Client: The target is the ferrous iron transporter FeoA-like domain-containing protein from Clostridium.

Target sequence: MTIYNMKVGQTGTVRDIIGDPRLAKRLKALGCVKGTQVKIKLVAPLGDPILISFRGFDLAIRKNDAKNIYLNV

Starting nanobody: QVQLVESGGGLVQAGGSLRLSCAASGRTSSIDGVGWFRQAPGKEREIVGAIIWSTGYTYYADSVRGRVTISRDYAQNTVYLQMNSLKPEDTAVYYCAANEYLVVFSKDADKYADYWGQGTQVTVSS

Co-folded model of the target and the binder:
Amino acid sequence: MTIYNMKVGQTGTVRDIIGDPRLAKRLKALGCVKGTQVKIKLVAPLGDPILISFRGFDLAIRKNDAKNIYLNV
Amino acid sequence: QVQLVESGGGLVQAGGSLRLSCAASGRTSSIDGVGWFRQAPGKEREIVGAIIWSTGYTYYADSVRGRVTISRDYAQNTVYLQMNSLKPEDTAVYYCAANEYLVVFSKDADKYADYWGQGTQVTVSS
């Protein structure tokens, strides 16, 4: 299940991050890697951006990137 | 490279309004979002709010929610911070900052900005 398909209030652990290598690099710099627990805090109109939280960070994920972050729910 | 220049700061009476501008130049097509930050004397720099450049989605800190509005002029590569009902507690240096990728909306957001302006002083007198 990708972040894009999740609903507000759902949590999951990062399984895989694919596509643009900038996405994985930036998430790693913030401490979001395989096994990190993530919560969906807010989904903006039209699904972009999606606000997620992990390790005390709130981060805006763009729609196209949200489709490339896979979680175990 | 991206350059950011803030303007519009100054002295204003409590209850008044002020609009700050952040003009971006250079490789602005690489910018994903723009944030406004402020730092009062003796305090940590804090996020005021941010805007996602392409969608216009805005985020505001709880301390200013309802009193500020962030907007953009896409043609001028400029982001605005409209502040209303100003209080002496809003006295600070205000900075704009930009992210090339992934906008952070937490208290540590300033650590992840890619570009910074020089800042503009806002002083709210009682």

Consultant: The structures and binding changes discussed here are computed predictions, not measurements.

Client: Numbering sequentially along each chain, the first candidate is Y57I in the nanobody's CDR2. The tyrosine rests against target L42, A44 and P49. What happens?

Consultant: It is predicted to diminish binding, and no reliable pose emerges. Isoleucine is hydrophobic too, but probably cannot cover that nonpolar patch as a flat ring does. The starting design remains the current lead.

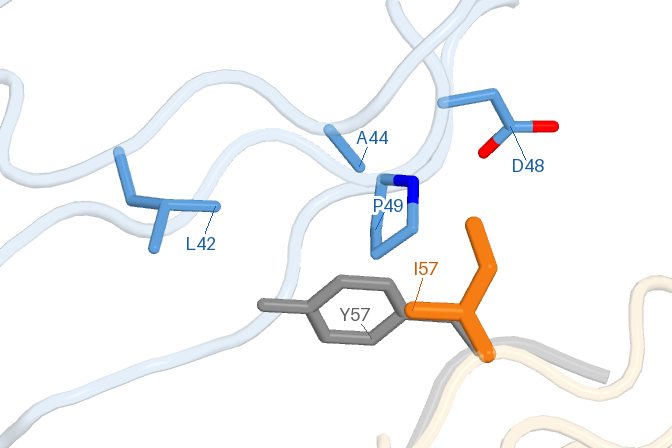
Y57I overlaid on the starting pose near target L42, A44, D48 and P49, with the old side chain gray, the new one orange and target residues blue. Throughout, dashed lines are the polar contacts of just the one model drawn; the text counts only contacts that most of the models share.

Client: What about V104G in CDR3, where the valine contacts target L30?

Consultant: Predicted binding is essentially unchanged, so the mutation is not kept. Glycine only grazes target D58 and L59, which suggests the valine's contact contributes little.

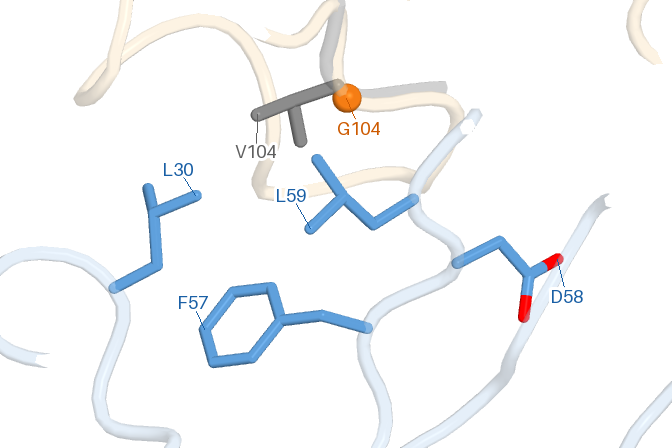
V104G with target L30, F57, D58 and L59.

Client: Nanobody D114, in CDR3, forms a salt bridge with target R26. How does D114E fare?

Consultant: It makes no appreciable difference to predicted binding, and D114 stays. The longer glutamate keeps the charge but hardly meets R26, so that exact bridge may be dispensable.

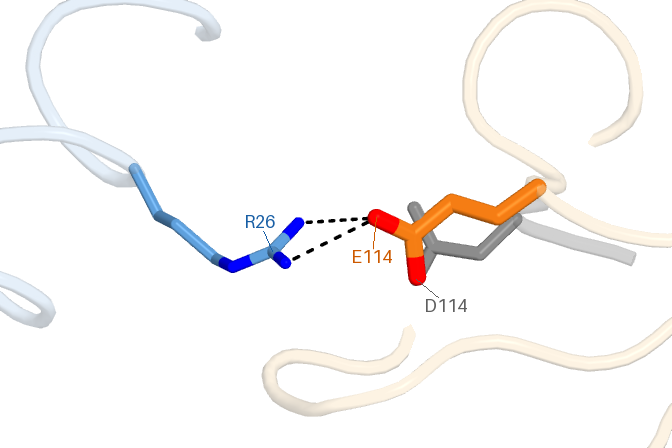
D114E beside target R26.

Client: And D108E? That CDR3 aspartate just brushes target F57.

Consultant: Binding is expected to hold level, so the current lead stands. The extra methylene lets glutamate lie against F57, apparently without benefit.

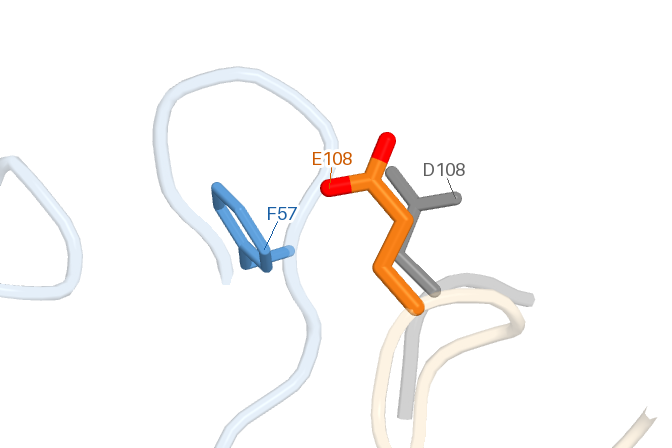
D108E beside target F57.

Client: Suppose V104, the valine against target L30, is changed by V104K.

Consultant: That is predicted to diminish binding, leaving the pose uncertain, and we keep valine. Since glycine is tolerated, the likely trouble is placing a long, charged side chain among the target's leucines.

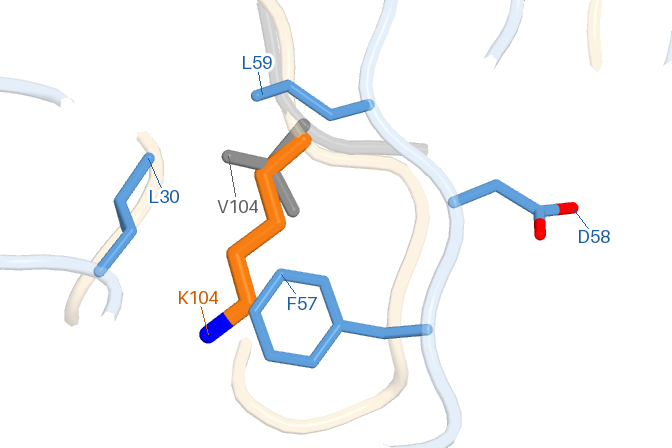
V104K with target L30, F57, D58 and L59.

Client: What does D108V do to the aspartate's glancing contact with target F57?

Consultant: Binding comes out about the same in the prediction, and the mutation is dropped. Valine also just skims F57. With acidic and nonpolar residues performing alike, this position seems peripheral.

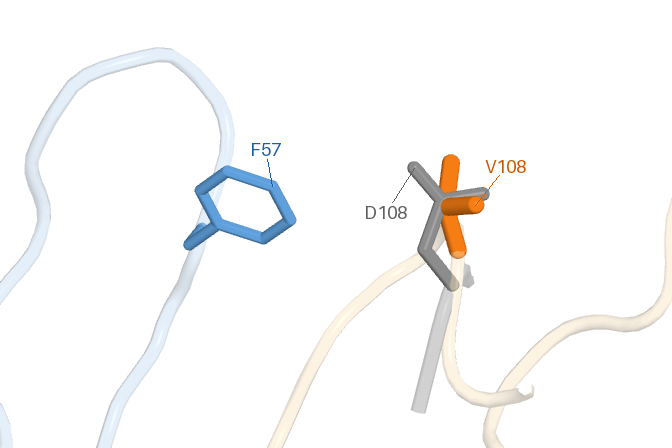
D108V beside target F57.

Client: In CDR3, V103 makes a backbone-to-backbone hydrogen bond with target A60. What about V103F?

Consultant: No real change in binding is predicted, so V103 remains. Phenylalanine keeps the same bond to the target's strand, plausibly because it needs only main-chain atoms.

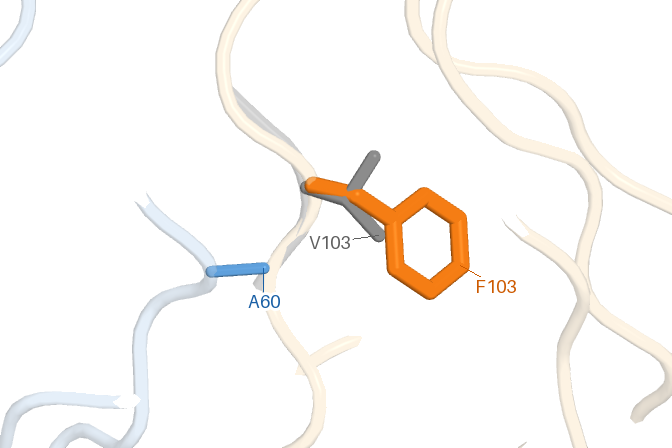
V103F beside target A60.

Client: This candidate combines D32Y in CDR1 with Y101W and Y112R in CDR3. D32 has a salt bridge to target R62. Y101 contacts target R22, L23, R26 and D65, with hydrogen bonds to the last two, and Y112 lies on target L30 and F57.

Consultant: Together they are predicted to boost binding greatly, and this becomes the current lead. Y32 fits against target D48, I61 and R62, hydrogen bonding to D48 and to the backbone of the other two. W101 spreads over target D20, R22, L23 and R26, while R112 retains only L30.

Elsewhere, nanobody E100 and S106 gain hydrogen bonds to target R62 and D58, and Y57 reaches target L51. Nanobody I52 and S54 lose R62, and L102 loses R26. Broader aromatic packing may outweigh the lost salt bridge, but no single mutation can take the credit.

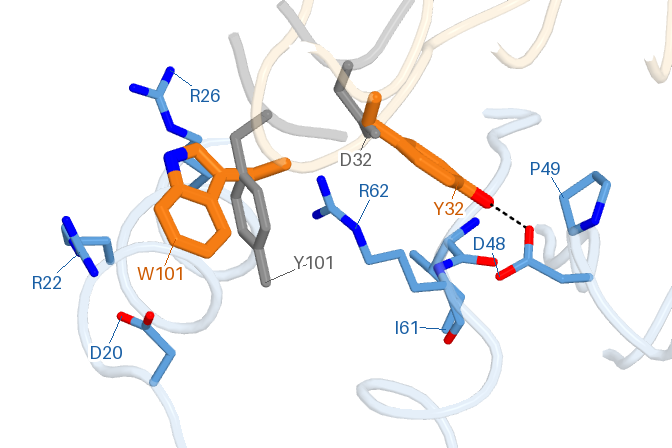
Y101W and D32Y with target D20, R22, R26, D48, P49, I61 and R62.

Client: From there, what about Y57F, F105Y and D114R? Y57 covers target L42, A44, P49 and L51. In CDR3, F105 contacts target L51, L59 and A60 and pairs its backbone with D58, while D114 bridges to target R26.

Consultant: The set is predicted to diminish binding sharply, with no dependable pose, and is discarded. R114 could repel target R26, or the hydroxyl added at 105 could be unwelcome among nonpolar residues. Neither can be separated from losing the hydroxyl at 57.

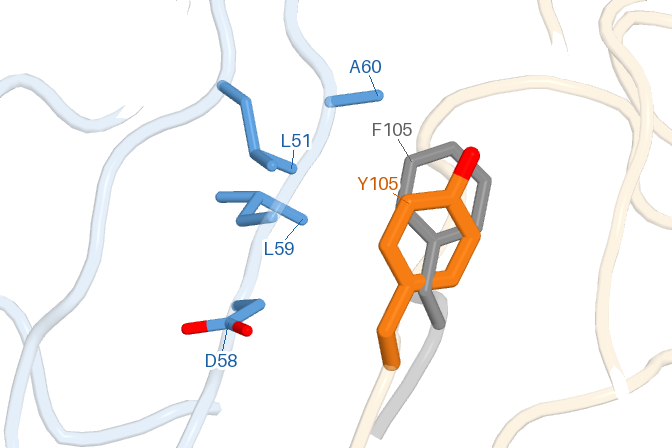
F105Y with target L51, D58, L59 and A60.

Client: Next come V103I, K107S and R112I, all in CDR3. V103 has its backbone bond to target A60, and R112 touches target L30. K107 lies along target G56 and F57 and hydrogen bonds to the R55 backbone.

Consultant: These are predicted to diminish binding severely, so none is kept. I103 preserves its bond, I112 retains L30 and adds a backbone hydrogen bond with target R26, and nanobody L102 reaches target L59. However, S107 makes no lasting contact, and neighboring S106 lets go of target D58. Loosening this stretch is a plausible cause, though the mutations are not isolated.

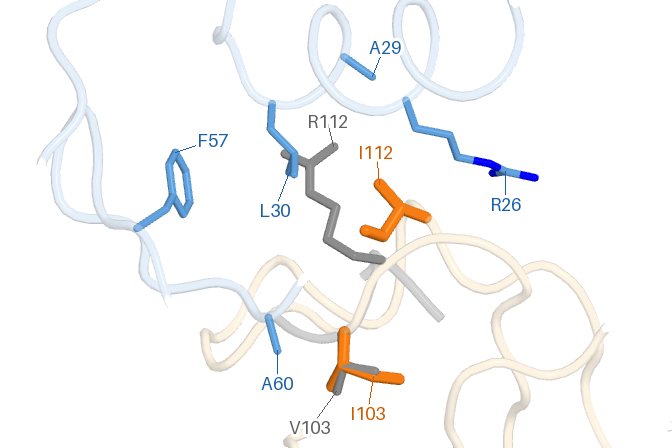
V103I and R112I with target R26, A29, L30, F57 and A60.

Client: How about Y32W alone? The tyrosine both contacts and hydrogen bonds to target D48, I61 and R62.

Consultant: Tryptophan is predicted to diminish binding, and Y32 stays. It sits against target P49, A60, I61 and R62 but makes none of those hydrogen bonds, and CDR3 contacts shift a little. The site seems to need the tyrosine's hydroxyl as well as a ring.

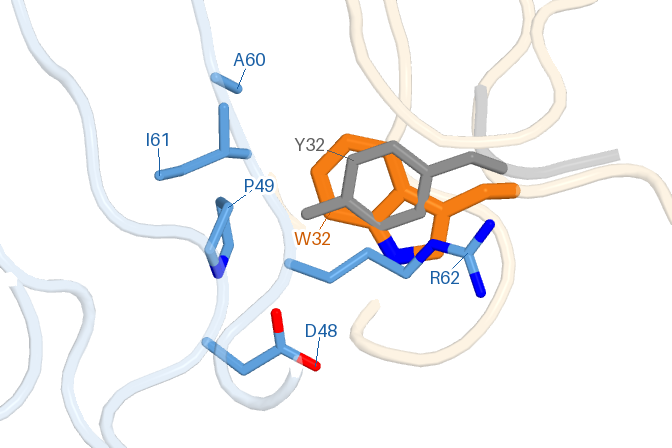
Y32W with target D48, P49, A60, I61 and R62.

Client: Consider S30A, E100S and V104Y. S30 in CDR1 grazes target R62, E100 in CDR3 bonds to R62 through its backbone, and V104 now rests on target L59.

Consultant: The combination is predicted to diminish binding and is set aside. A30 and S100 behave like their predecessors, and Y104 touches target L30 and L59. Nanobody L102 and R112 gain contacts, while Y32 stops packing against target D48. Bulk at 104 may nudge the interface, but the contacts give no clear explanation.

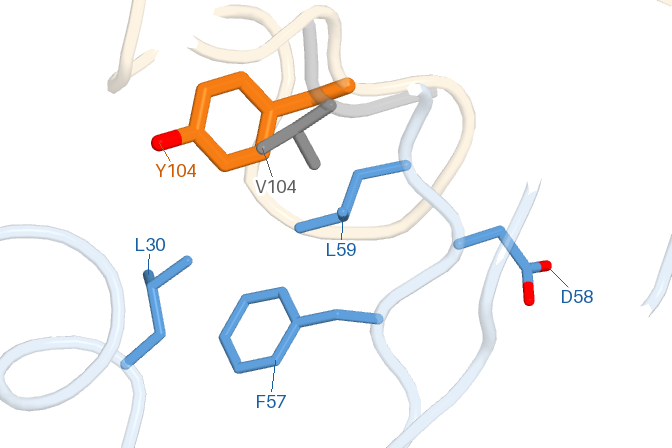
V104Y with target L30, F57, D58 and L59.

Client: What if Y32K replaces the tyrosine that engages target D48, I61 and R62?

Consultant: It is predicted to diminish binding drastically, with no trustworthy pose, so the current lead holds. Lysine could in principle pair with D48, but it lacks the ring and hydroxyl and would bring positive charge close to R62.

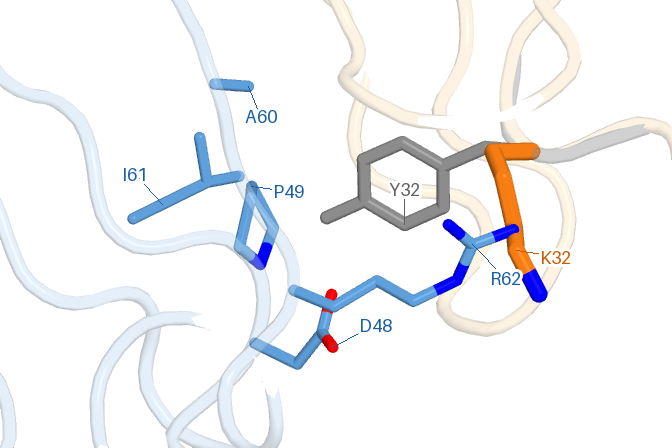
Y32K overlaid on the current lead's pose near target D48, P49, A60, I61 and R62.

Client: In CDR3, L102 touches target L27 and L30. What does L102Y do?

Consultant: This one is predicted to boost binding and joins the current lead. Y102 contacts target L23, R26, L27, L30, L59 and I61, and hydrogen bonds to the R26 backbone. The ring probably fills the hydrophobic pocket between helix and strand more completely. Nanobody W101 also gains a backbone hydrogen bond with target R62, while D108 eases off target F57.

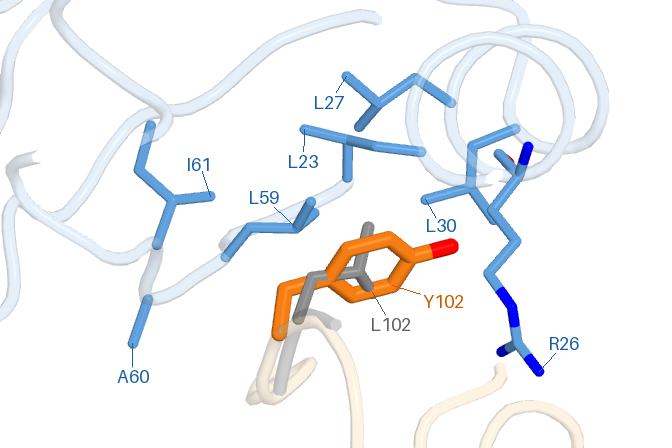
L102Y with target L23, R26, L27, L30, L59, A60 and I61.

Client: How does D108E do in this background, with the aspartate only skimming target F57?

Consultant: Once more, predicted binding hardly moves, and D108 stays. Glutamate makes fuller contact with F57, but an added contact need not mean a better design.

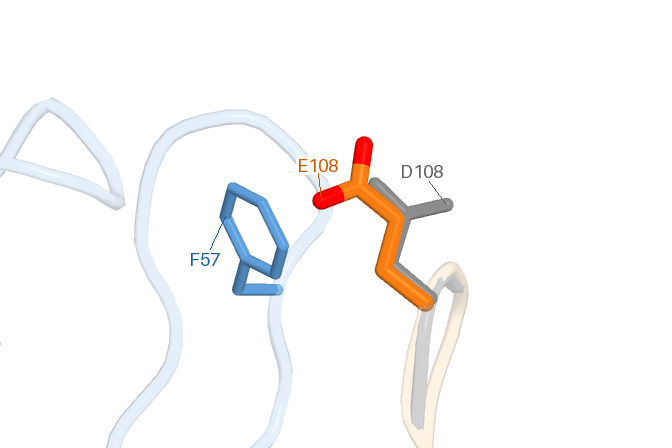
D108E beside target F57.

Client: And F105L? The phenylalanine lies on target L51 and A60, and its backbone pairs with target D58.

Consultant: Leucine is predicted to boost binding, so it is carried forward. It keeps L51 and the backbone bond but gives up A60, while nanobody D108 settles against target F57 again. A smaller hydrophobic residue may let the loop sit more comfortably, though the contacts alone do not account for the gain.

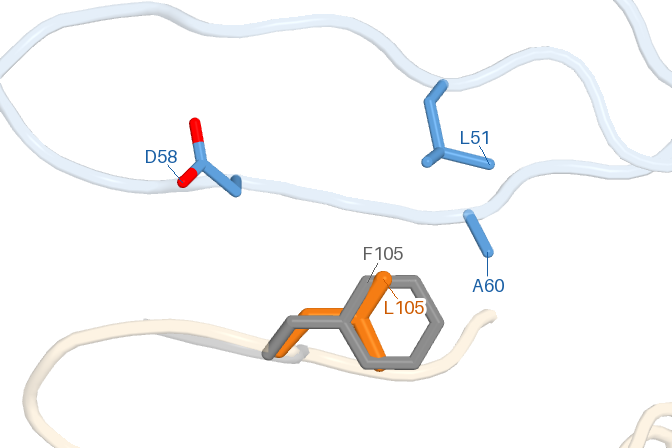
F105L with target L51, D58 and A60.

Client: What about I52Y, Y102N and D114W? I52 in CDR2 touches target P49, Y102 occupies the pocket around target L27 and L59, and D114 pairs with target R26.

Consultant: They are predicted to diminish binding steeply, and without a credible pose the current lead is unchanged. Small, polar asparagine would probably leave the pocket underfilled, but added bulk at 52 or 114 could also be responsible.

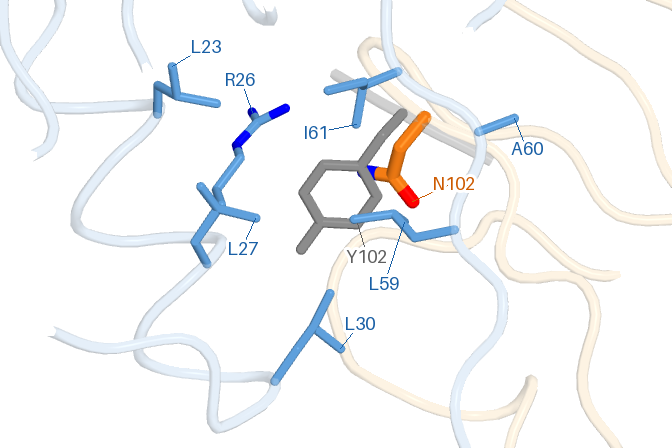
Y102N with target L23, R26, L27, L30, L59, A60 and I61.

Client: Then take Y32N, L105N and R112L. Y32 engages target D48, I61 and R62, L105 contacts target L51 and bonds to the D58 backbone, and R112 rests on target L30.

Consultant: This candidate is predicted to diminish binding heavily. Its pose is unresolved, and it is not kept. Losing Y32 fits the earlier results at that position, although a polar residue at 105 or the change at 112 may contribute.

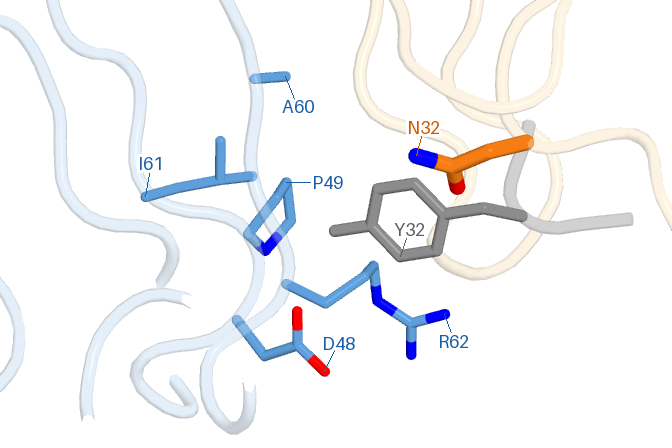
Y32N with target D48, P49, A60, I61 and R62.

Client: Which design comes out best overall?

Consultant: The one carrying D32Y, Y101W, L102Y, F105L and Y112R. It is predicted to bind far better than the start, with a confidently modelled interface.

Final nanobody: QVQLVESGGGLVQAGGSLRLSCAASGRTSSIYGVGWFRQAPGKEREIVGAIIWSTGYTYYADSVRGRVTISRDYAQNTVYLQMNSLKPEDTAVYYCAANEWYVVLSKDADKRADYWGQGTQVTVSS

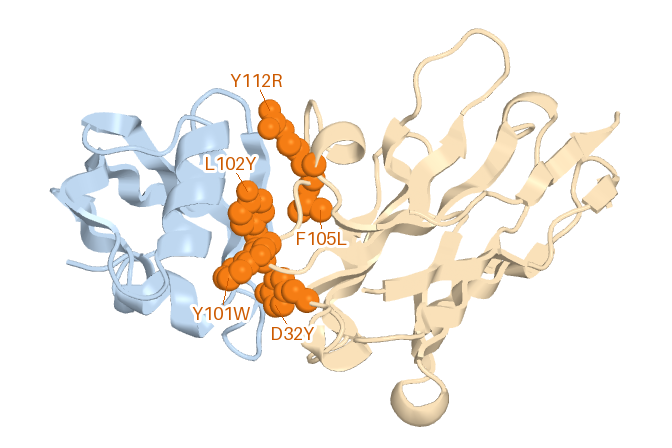
The whole final complex, with the target pale blue, the nanobody pale orange and side chains that differ from the start as orange spheres.

Client: So what does this target want from a binder?

Consultant: The predictions favor tyrosines at three nanobody positions: 32, hydrogen bonding around target D48, I61 and R62; 57, covering target L42, A44 and P49; and 102, filling the leucine-rich pocket. They also favor leucine over phenylalanine at 105, against target L51. The backbone at 103 and 105 pairs with target A60 and D58, apparently anchoring CDR3.

W101 against the target's helix, R112 on target L30 and K107 along target R55 to F57 look worth keeping, though none is varied alone. Position 108 seems permissive, 103 accepts valine or phenylalanine, and 114 accepts either acid near target R26.

The predictions argue against tryptophan or lysine at 32, isoleucine at 57 and lysine at 104, where small residues suffice. More tentatively, since the evidence comes from combined mutations, they disfavor asparagine at 102 or 105 and a positive charge at 114.